Minibinder mutations against a Streptomyces bacteriocin

The binder covers a largely hydrophobic surface of a Streptomyces bacteriocin, made up of several strands and nearby loops.

Target sequence: MKKALFSLMTAAALATSVMAATPAQASVSYQVNPTRACQQQYGGGVFGASHYTWSPDGLYCYGLSFPAAITWIGTLDKHRIYSYCRATYGNRADAKVGAGWRLPESAWWCVVS

Starting binder, 65 residues: SYSLEELVSRYKRQFRMILPPGEAEEYIRRVEEIARSLPPEEAIRAMYNLMLEALAKARARAAAQ

A model of the two together, with the target as the first chain:
Amino acid sequence: MKKALFSLMTAAALATSVMAATPAQASVSYQVNPTRACQQQYGGGVFGASHYTWSPDGLYCYGLSFPAAITWIGTLDKHRIYSYCRATYGNRADAKVGAGWRLPESAWWCVVS
Amino acid sequence: SYSLEELVSRYKRQFRMILPPGEAEEYIRRVEEIARSLPPEEAIRAMYNLMLEALAKARARAAAQ
């Protein structure tokens, strides 16, 4: 008697889990490479990206030249990352900071819905 | 134009900007040794090659995240 009730309740729980999983497929996320975003936004003079403060909003794009080495080109803010995401993945792309990011340079994601 | 002393200061700041503290100090020590041991033109070129090495590390670390 108890074993038959357990089997029936297990089947109902699985059906509920399948239905709950469907909305999770509504978007796809792509991690932003900040060097590529900088190059798209500022052109071929960009060598890379770094941070001038410890924050996803504190990114900048830099060139490289002898002998000064790193030279400032411009900021890579949310607006520029958003523009990069749309240019790369289309008009349904948004820019989001990943939860639990560890480096500012790898904090951003293009989220396409 | 830059003097060797100005570039040493600039490179120390740049290493600290792009590398974790322990790694940055390793490169700073190497720059100080280069500046003490080589003529200015040779020192500047060797320091620039160190910056290229450090930047390659920083970019690889960012790409792995």
């Amino acid at each position: 008697m108890k074993k038959a009730l357990f089997s029936l309740m297990t089947a109902a729980a699985l059906a509920t889990s399948v239905m709950a999983a469907t909305p999770a497929q509504a978007s796809v996320s792509y991690q932003v490479n900040p060097t590529r975003a900088c190059q798209q936004q500022y052109g071929g003079g960009v060598f890379g990206a770094s941070h001038y403060t410890w924050s996803p909003d504190g990114l900048y794009c830099y060139g490289l030249s002898f002998p000064a080495a790193i030279t400032w080109i411009g900021t890579l803010d949310k607006h520029r990352i958003y523009s990069y995401c749309r240019a790369t993945y289309g008009n349904r792309a948004d820019a989001k900071v990943g939860a639990g990011w560890r480096l500012p340079e790898s904090a951003w994601w293009c989220v396409v819905s | 134009s830059y003097s060797l002393e100005e570039l040493v200061s600039r490179y120390k700041r740049q290493f600290r900007m792009i590398l974790p503290p322990g790694e940055a100090e390793e490169y700073i020590r190497r720059v100080e040794e280069i500046a003490r041991s080589l003529p200015p033109e040779e020192a500047i070129r060797a320091m620039y090659n160190l910056m290229l090495e450090a930047l390659a590390k920083a970019r690889a670390r960012a790409a792995a995240q």

The structures, and every gain, loss or tie described here, come from computation rather than measurement. Each mutant is made from the best design so far, called the baseline, and compared with it. All mutations are in the binder, and target residues are marked as such.

1. Problem: Is Y48Q/R59W bad news for predicted binding? Solution: Yes, very bad news. Both positions lie in helix 3, where Y48 rests against target L64, S65 and F66, and R59 against target F47. The mutant has no reliable modelled pose. Losing the Y48 ring may leave a hydrophobic patch uncovered, but the two effects cannot be separated.

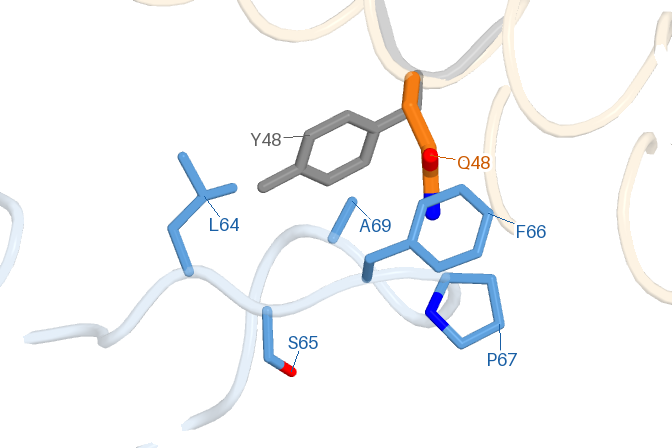
Y48Q laid onto the earlier pose near target L64, S65 and F66, with the old side chain gray, the new one orange and target residues blue. These views use one predicted model apiece and draw its polar contacts as dashes; the discussion ignores those that don't recur across predictions.

2. Problem: Consider R10P. Does it raise, lower or preserve predicted binding? Solution: It lowers it sharply. From helix 1, R10 lies against target A68 and hydrogen-bonds to the backbone of target A68 and I70. P10 keeps no lasting contact. Proline cannot donate these bonds and probably distorts the helix too.

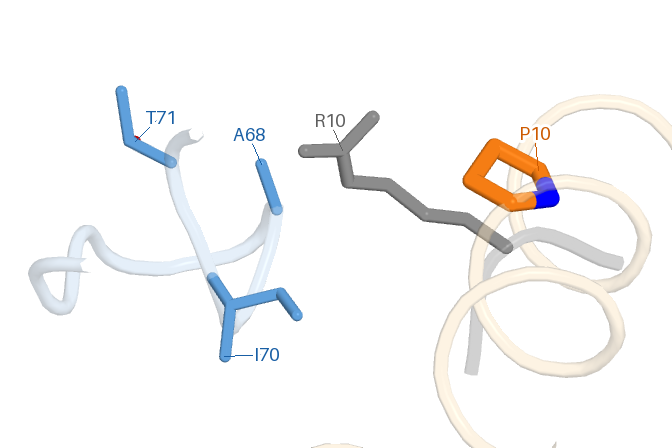
R10P beside target A68, I70 and T71.

3. Problem: Where does Q14L land relative to the baseline in the predictions? Solution: Far below it. Q14, a helical turn from R10, also bonds to the backbone of target A68 and I70, and leans on the latter. With leucine, the binder cannot be placed with confidence. The size is similar, so the missing amide is the likely cause.

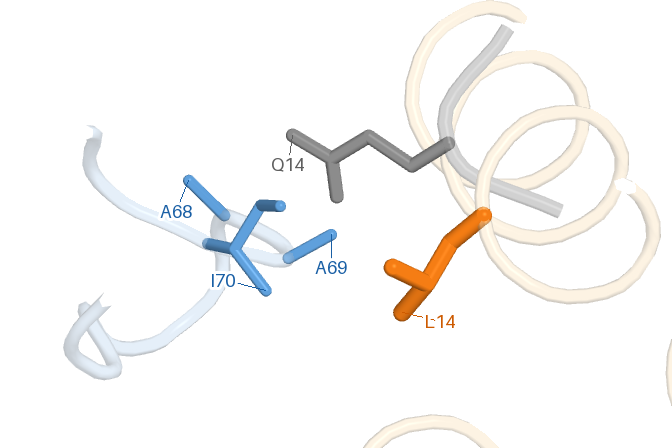
Q14L beside target A68, A69 and I70.

4. Problem: Would I44E/Y48F be expected to bind better or worse than the baseline? Solution: Neither; about the same. In helix 3, E44 meets target F66 as isoleucine does. F48 keeps the tyrosine's contacts and adds target A69. This suggests the hydroxyl is dispensable, though one mutation could be offsetting the other. Neither is kept.

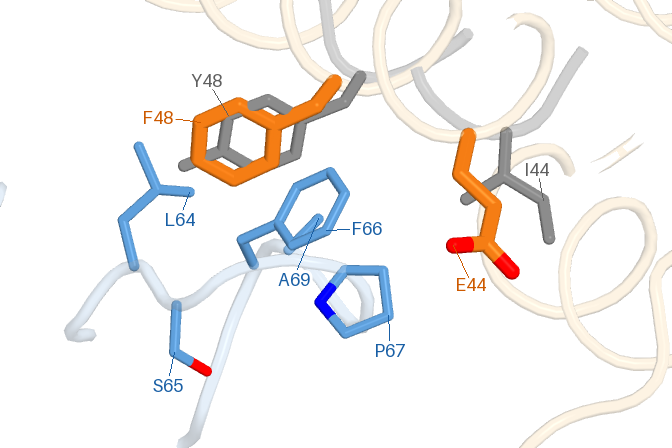
I44E/Y48F near target L64, S65, F66 and A69.

5. Problem: Is R10E likely to strengthen binding? Solution: No, it is predicted to weaken it. E10 only grazes target A68, and the arginine's backbone bonds disappear. Glutamate suits a helix but cannot donate hydrogen bonds to carbonyl oxygens, which probably explains the loss.

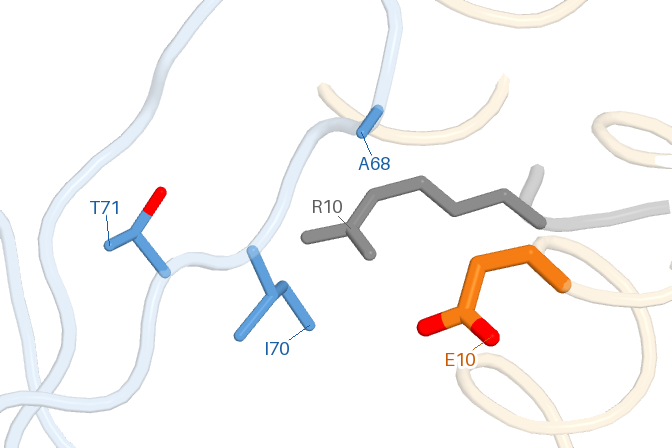
R10E beside target A68, I70 and T71.

6. Problem: May I ask whether R59Q is bad news for predicted binding? Solution: No, it is good news. R59 presses on target F47, whereas Q59 just brushes target F47, G48 and Y62. These contacts do not explain the gain, though a shorter, neutral side chain may sit more easily by the aromatic rings. R59Q joins the baseline.

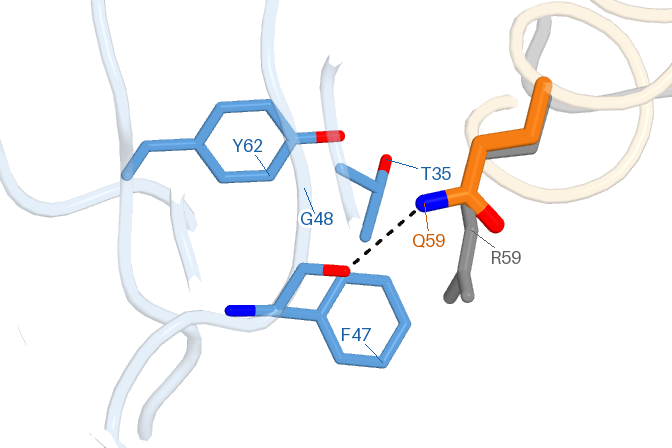
R59Q near target F47, G48 and Y62.

7. Problem: Consider Y11R/L52I. Does it raise, lower or preserve predicted binding? Solution: It lowers it greatly. Y11, in helix 1, bonds to the backbone of target P67 and covers target A69. L52, in helix 3, meets target L64. No dependable pose emerges for the mutant. Either the lost ring or isoleucine's different branching could spoil the fit.

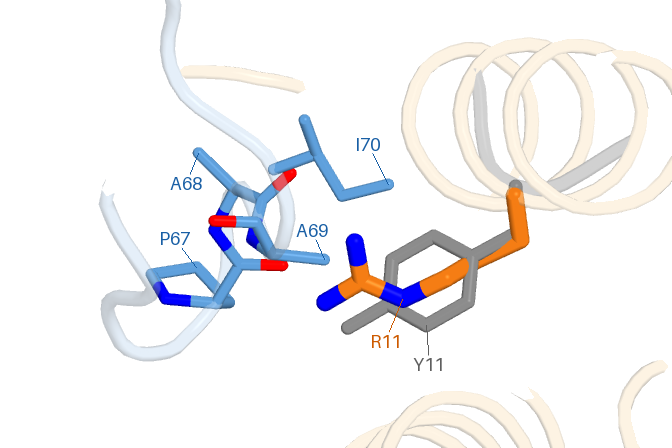
Y11R laid onto the earlier pose near target P67, A68 and A69.

8. Problem: Where do the predictions place Q14V/Y48Q relative to the baseline? Solution: Far below it. The mutant's position on the target is uncertain. Valine cannot make the side-chain hydrogen bonds of Q14, and glutamine lacks the broad face Y48 presents to target F66. Both losses may contribute.

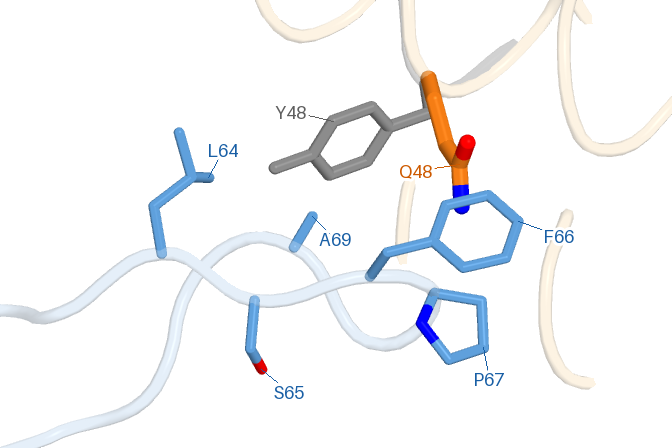
Y48Q laid onto the earlier pose near target L64, S65 and F66.

9. Problem: Would A62Y be expected to bind better or worse than the baseline? Solution: Worse. Near the end of helix 3, the backbone of A62 hydrogen-bonds to target S106. The new tyrosine instead bonds to the backbone of target A49 and rests on target E105. Accommodating the ring may cost more than these contacts repay.

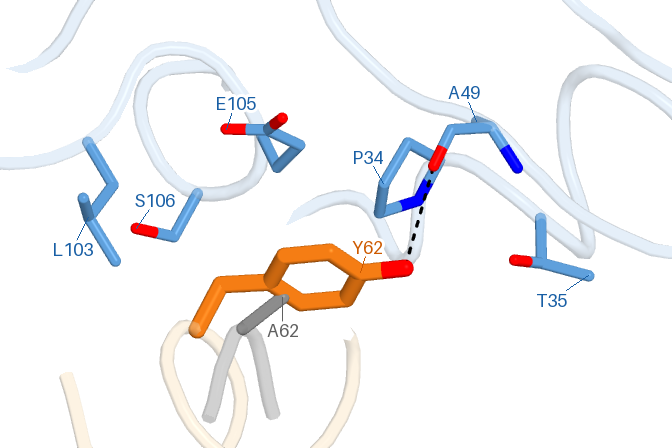
A62Y near target A49, E105 and S106.

10. Problem: With R59Q in place, is R10E likely to strengthen binding? Solution: No, the prediction is again weaker. E10 gives up the backbone bonds and hardly reaches target A68, while binder Y48 and L52 slip off target L64. The repeat supports the need for a hydrogen-bond donor here.

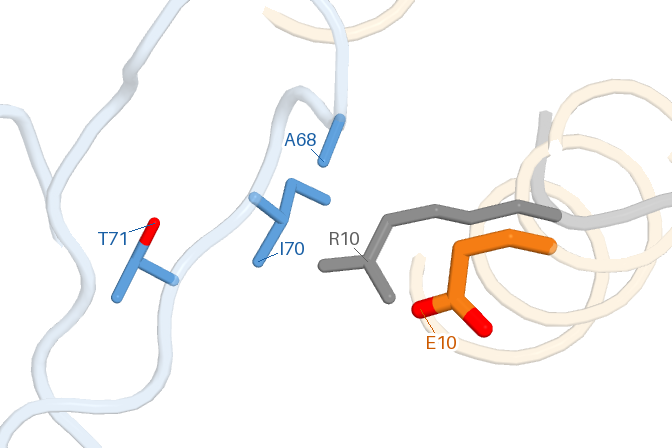
R10E beside target A68, I70 and T71.

11. Problem: Is I44L/L55V bad news for predicted binding? Solution: No, it is good news. Both helix 3 positions keep their partners: target F66 for L44, and target F47, Y62 and L64 for V55. Elsewhere, binder I18 gains target I70, Y48 trades target L64 for A69, and Y2 loosens from target A68. The reshaped hydrophobic side chains may seat the helices better, but neither can be credited alone. Both join R59Q in the baseline.

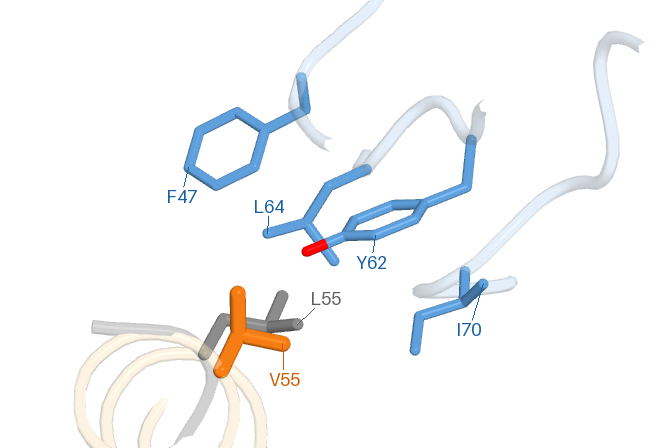
L55V among target F47, Y62 and L64.

12. Problem: Consider L44N. Does it raise, lower or preserve predicted binding? Solution: It lowers it. Asparagine still touches target F66, so the contacts alone give no explanation. Its short, polar side chain may cover the ring less well than leucine, although the longer glutamate is tolerated alongside Y48F.

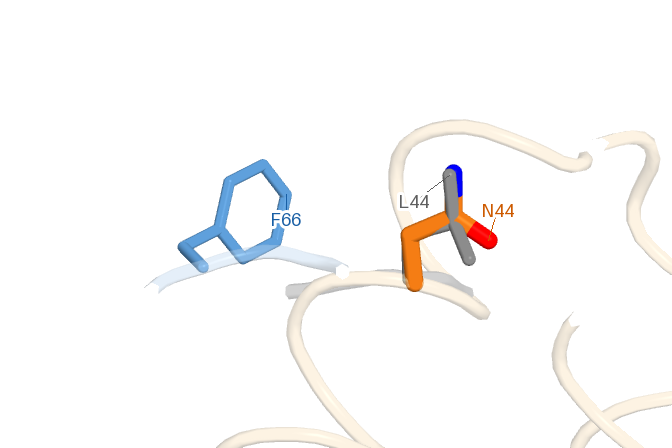
L44N against target F66.

13. Problem: Where does A62E land relative to the baseline in the predictions? Solution: Below it. The backbone bond to target S106 survives, but E62 sits against the similarly charged target E105, and binder R61 loses target L103. Repulsion probably contributes, and the tyrosine result hints that added bulk is also unwelcome.

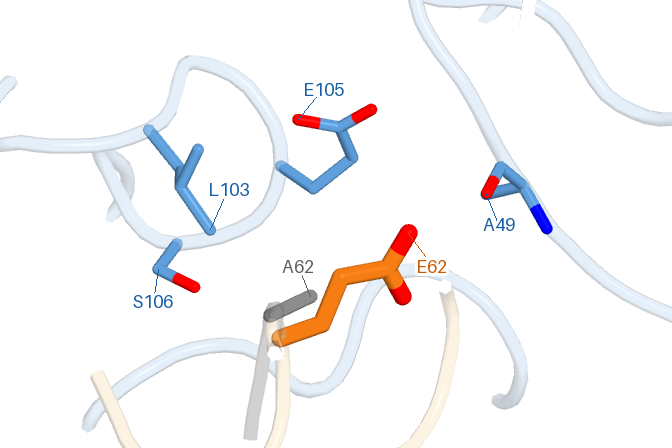
A62E near target L103, E105 and S106.

14. Problem: Would Y11K/L44I be expected to bind better or worse than the baseline? Solution: Much worse. K11 keeps the tyrosine's partners and adds a bond to the backbone of target A68, while I44 still meets target F66. However, R10 loses its hold on target A68 and I70, perhaps displaced by the neighbouring lysine. Since earlier baselines carry I44, Y11K is the likelier cause, though it is not tested alone.

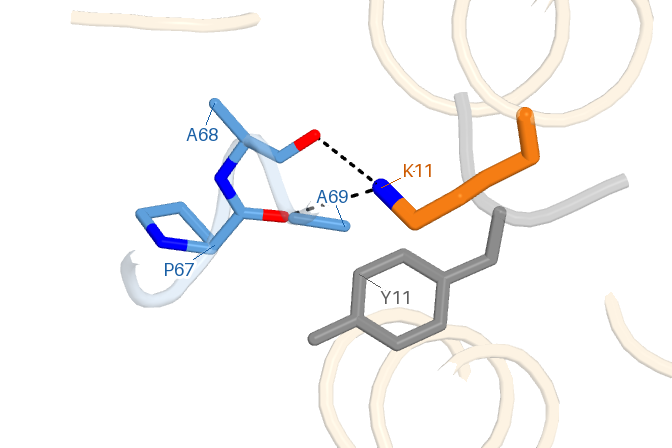
Y11K beside target P67, A68 and A69.

15. Problem: Is Y48L likely to strengthen binding? Solution: No, it is predicted to weaken it severely. In this baseline, Y48 spans target S65, F66 and A69, and with leucine no convincing pose is found. Hydrophobicity alone seems insufficient: among the mutants at this position, only the one retaining an aromatic ring holds level.

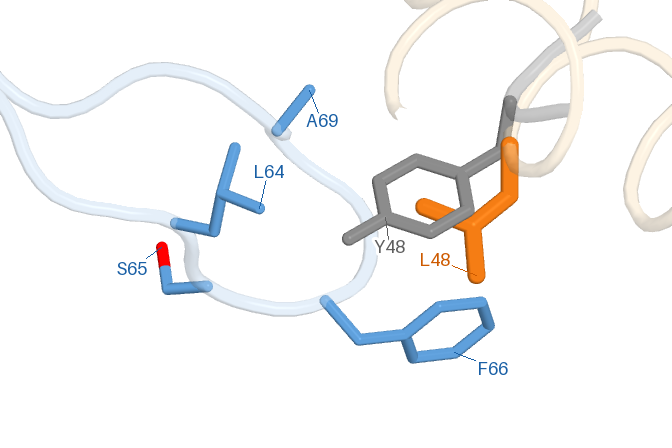
Y48L near target S65, F66 and A69.

16. Problem: May I ask whether R10Y/Q65E is bad news for predicted binding? Solution: Yes, very bad news. The mutant cannot be positioned reliably. Tyrosine is unlikely to reproduce the bonds from R10 to the target backbone. The terminal Q65 touches target S106, and glutamate there might be repelled by target E105. Other R10 mutants make R10Y the main suspect, but its share is unknown.

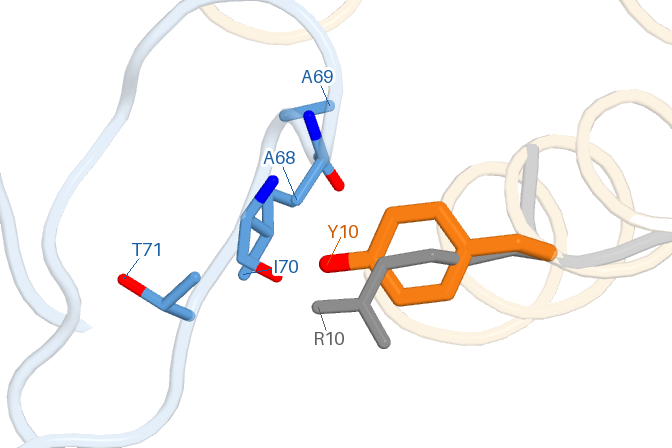
R10Y laid onto the earlier pose near target A68, A69 and I70.

17. Problem: Consider Y2D. Does it raise, lower or preserve predicted binding? Solution: It lowers it. Y2, in the N-terminal loop, only skims target A68, and D2 makes no persistent contact. Binder L7 also leaves target P67, while R10 loses its packing on target A68 and its bond to target I70. The tyrosine may therefore help indirectly by positioning helix 1.

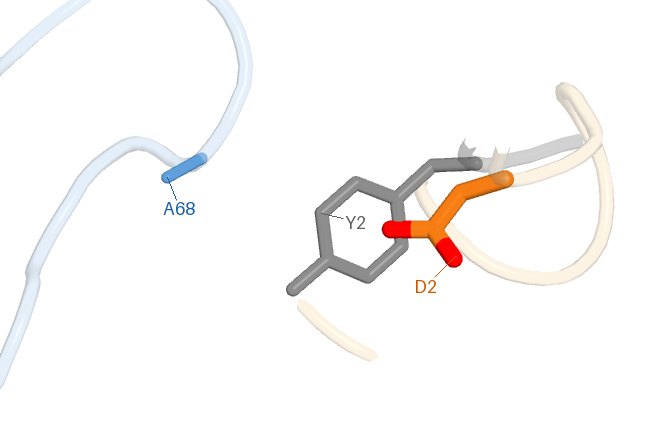
Y2D near target A68.

The best design carries I44L/L55V/R59Q. It is predicted to bind far better than the start, and its interface is modelled with confidence.

Final sequence: SYSLEELVSRYKRQFRMILPPGEAEEYIRRVEEIARSLPPEEALRAMYNLMLEAVAKAQARAAAQ

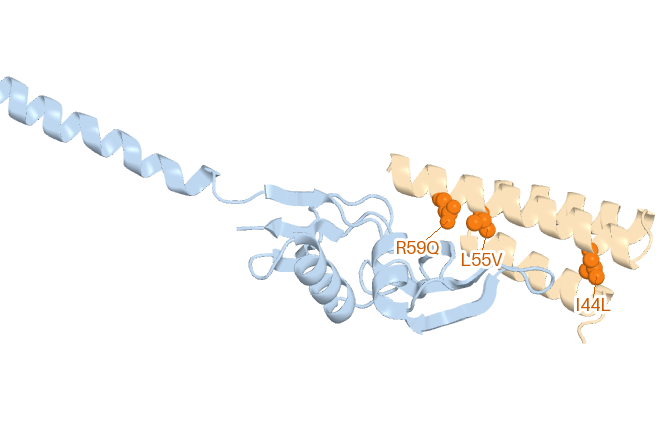
The final complex, with the target pale blue, the binder pale orange and the side chains that differ from the start as orange spheres.

What does this target want from a binder? The predictions favor hydrogen-bond donors facing the exposed backbone of target P67, A68 and I70, supplied from helix 1 by R10, Y11 and Q14. Around them, binder L7, M17 and I18 provide hydrophobic cover, and Y2 is worth keeping despite its faint contact.

Along helix 3, the predictions favor an aromatic ring at position 48 against target F66, with aliphatic side chains at 44, 52 and 55 covering target F66, L64, F47 and Y62. Leucine at 44 and valine at 55 are supported as a pair. Glutamine is preferred to arginine at 59, and a small alanine suits 62.

The predictions argue against replacing R10, putting a hydrophobic residue at 14, removing the ring at 48, using asparagine at 44, or placing bulk or negative charge at 62 beside target E105. Positive charge at 11 also looks unfavorable, although that evidence comes only from double mutants.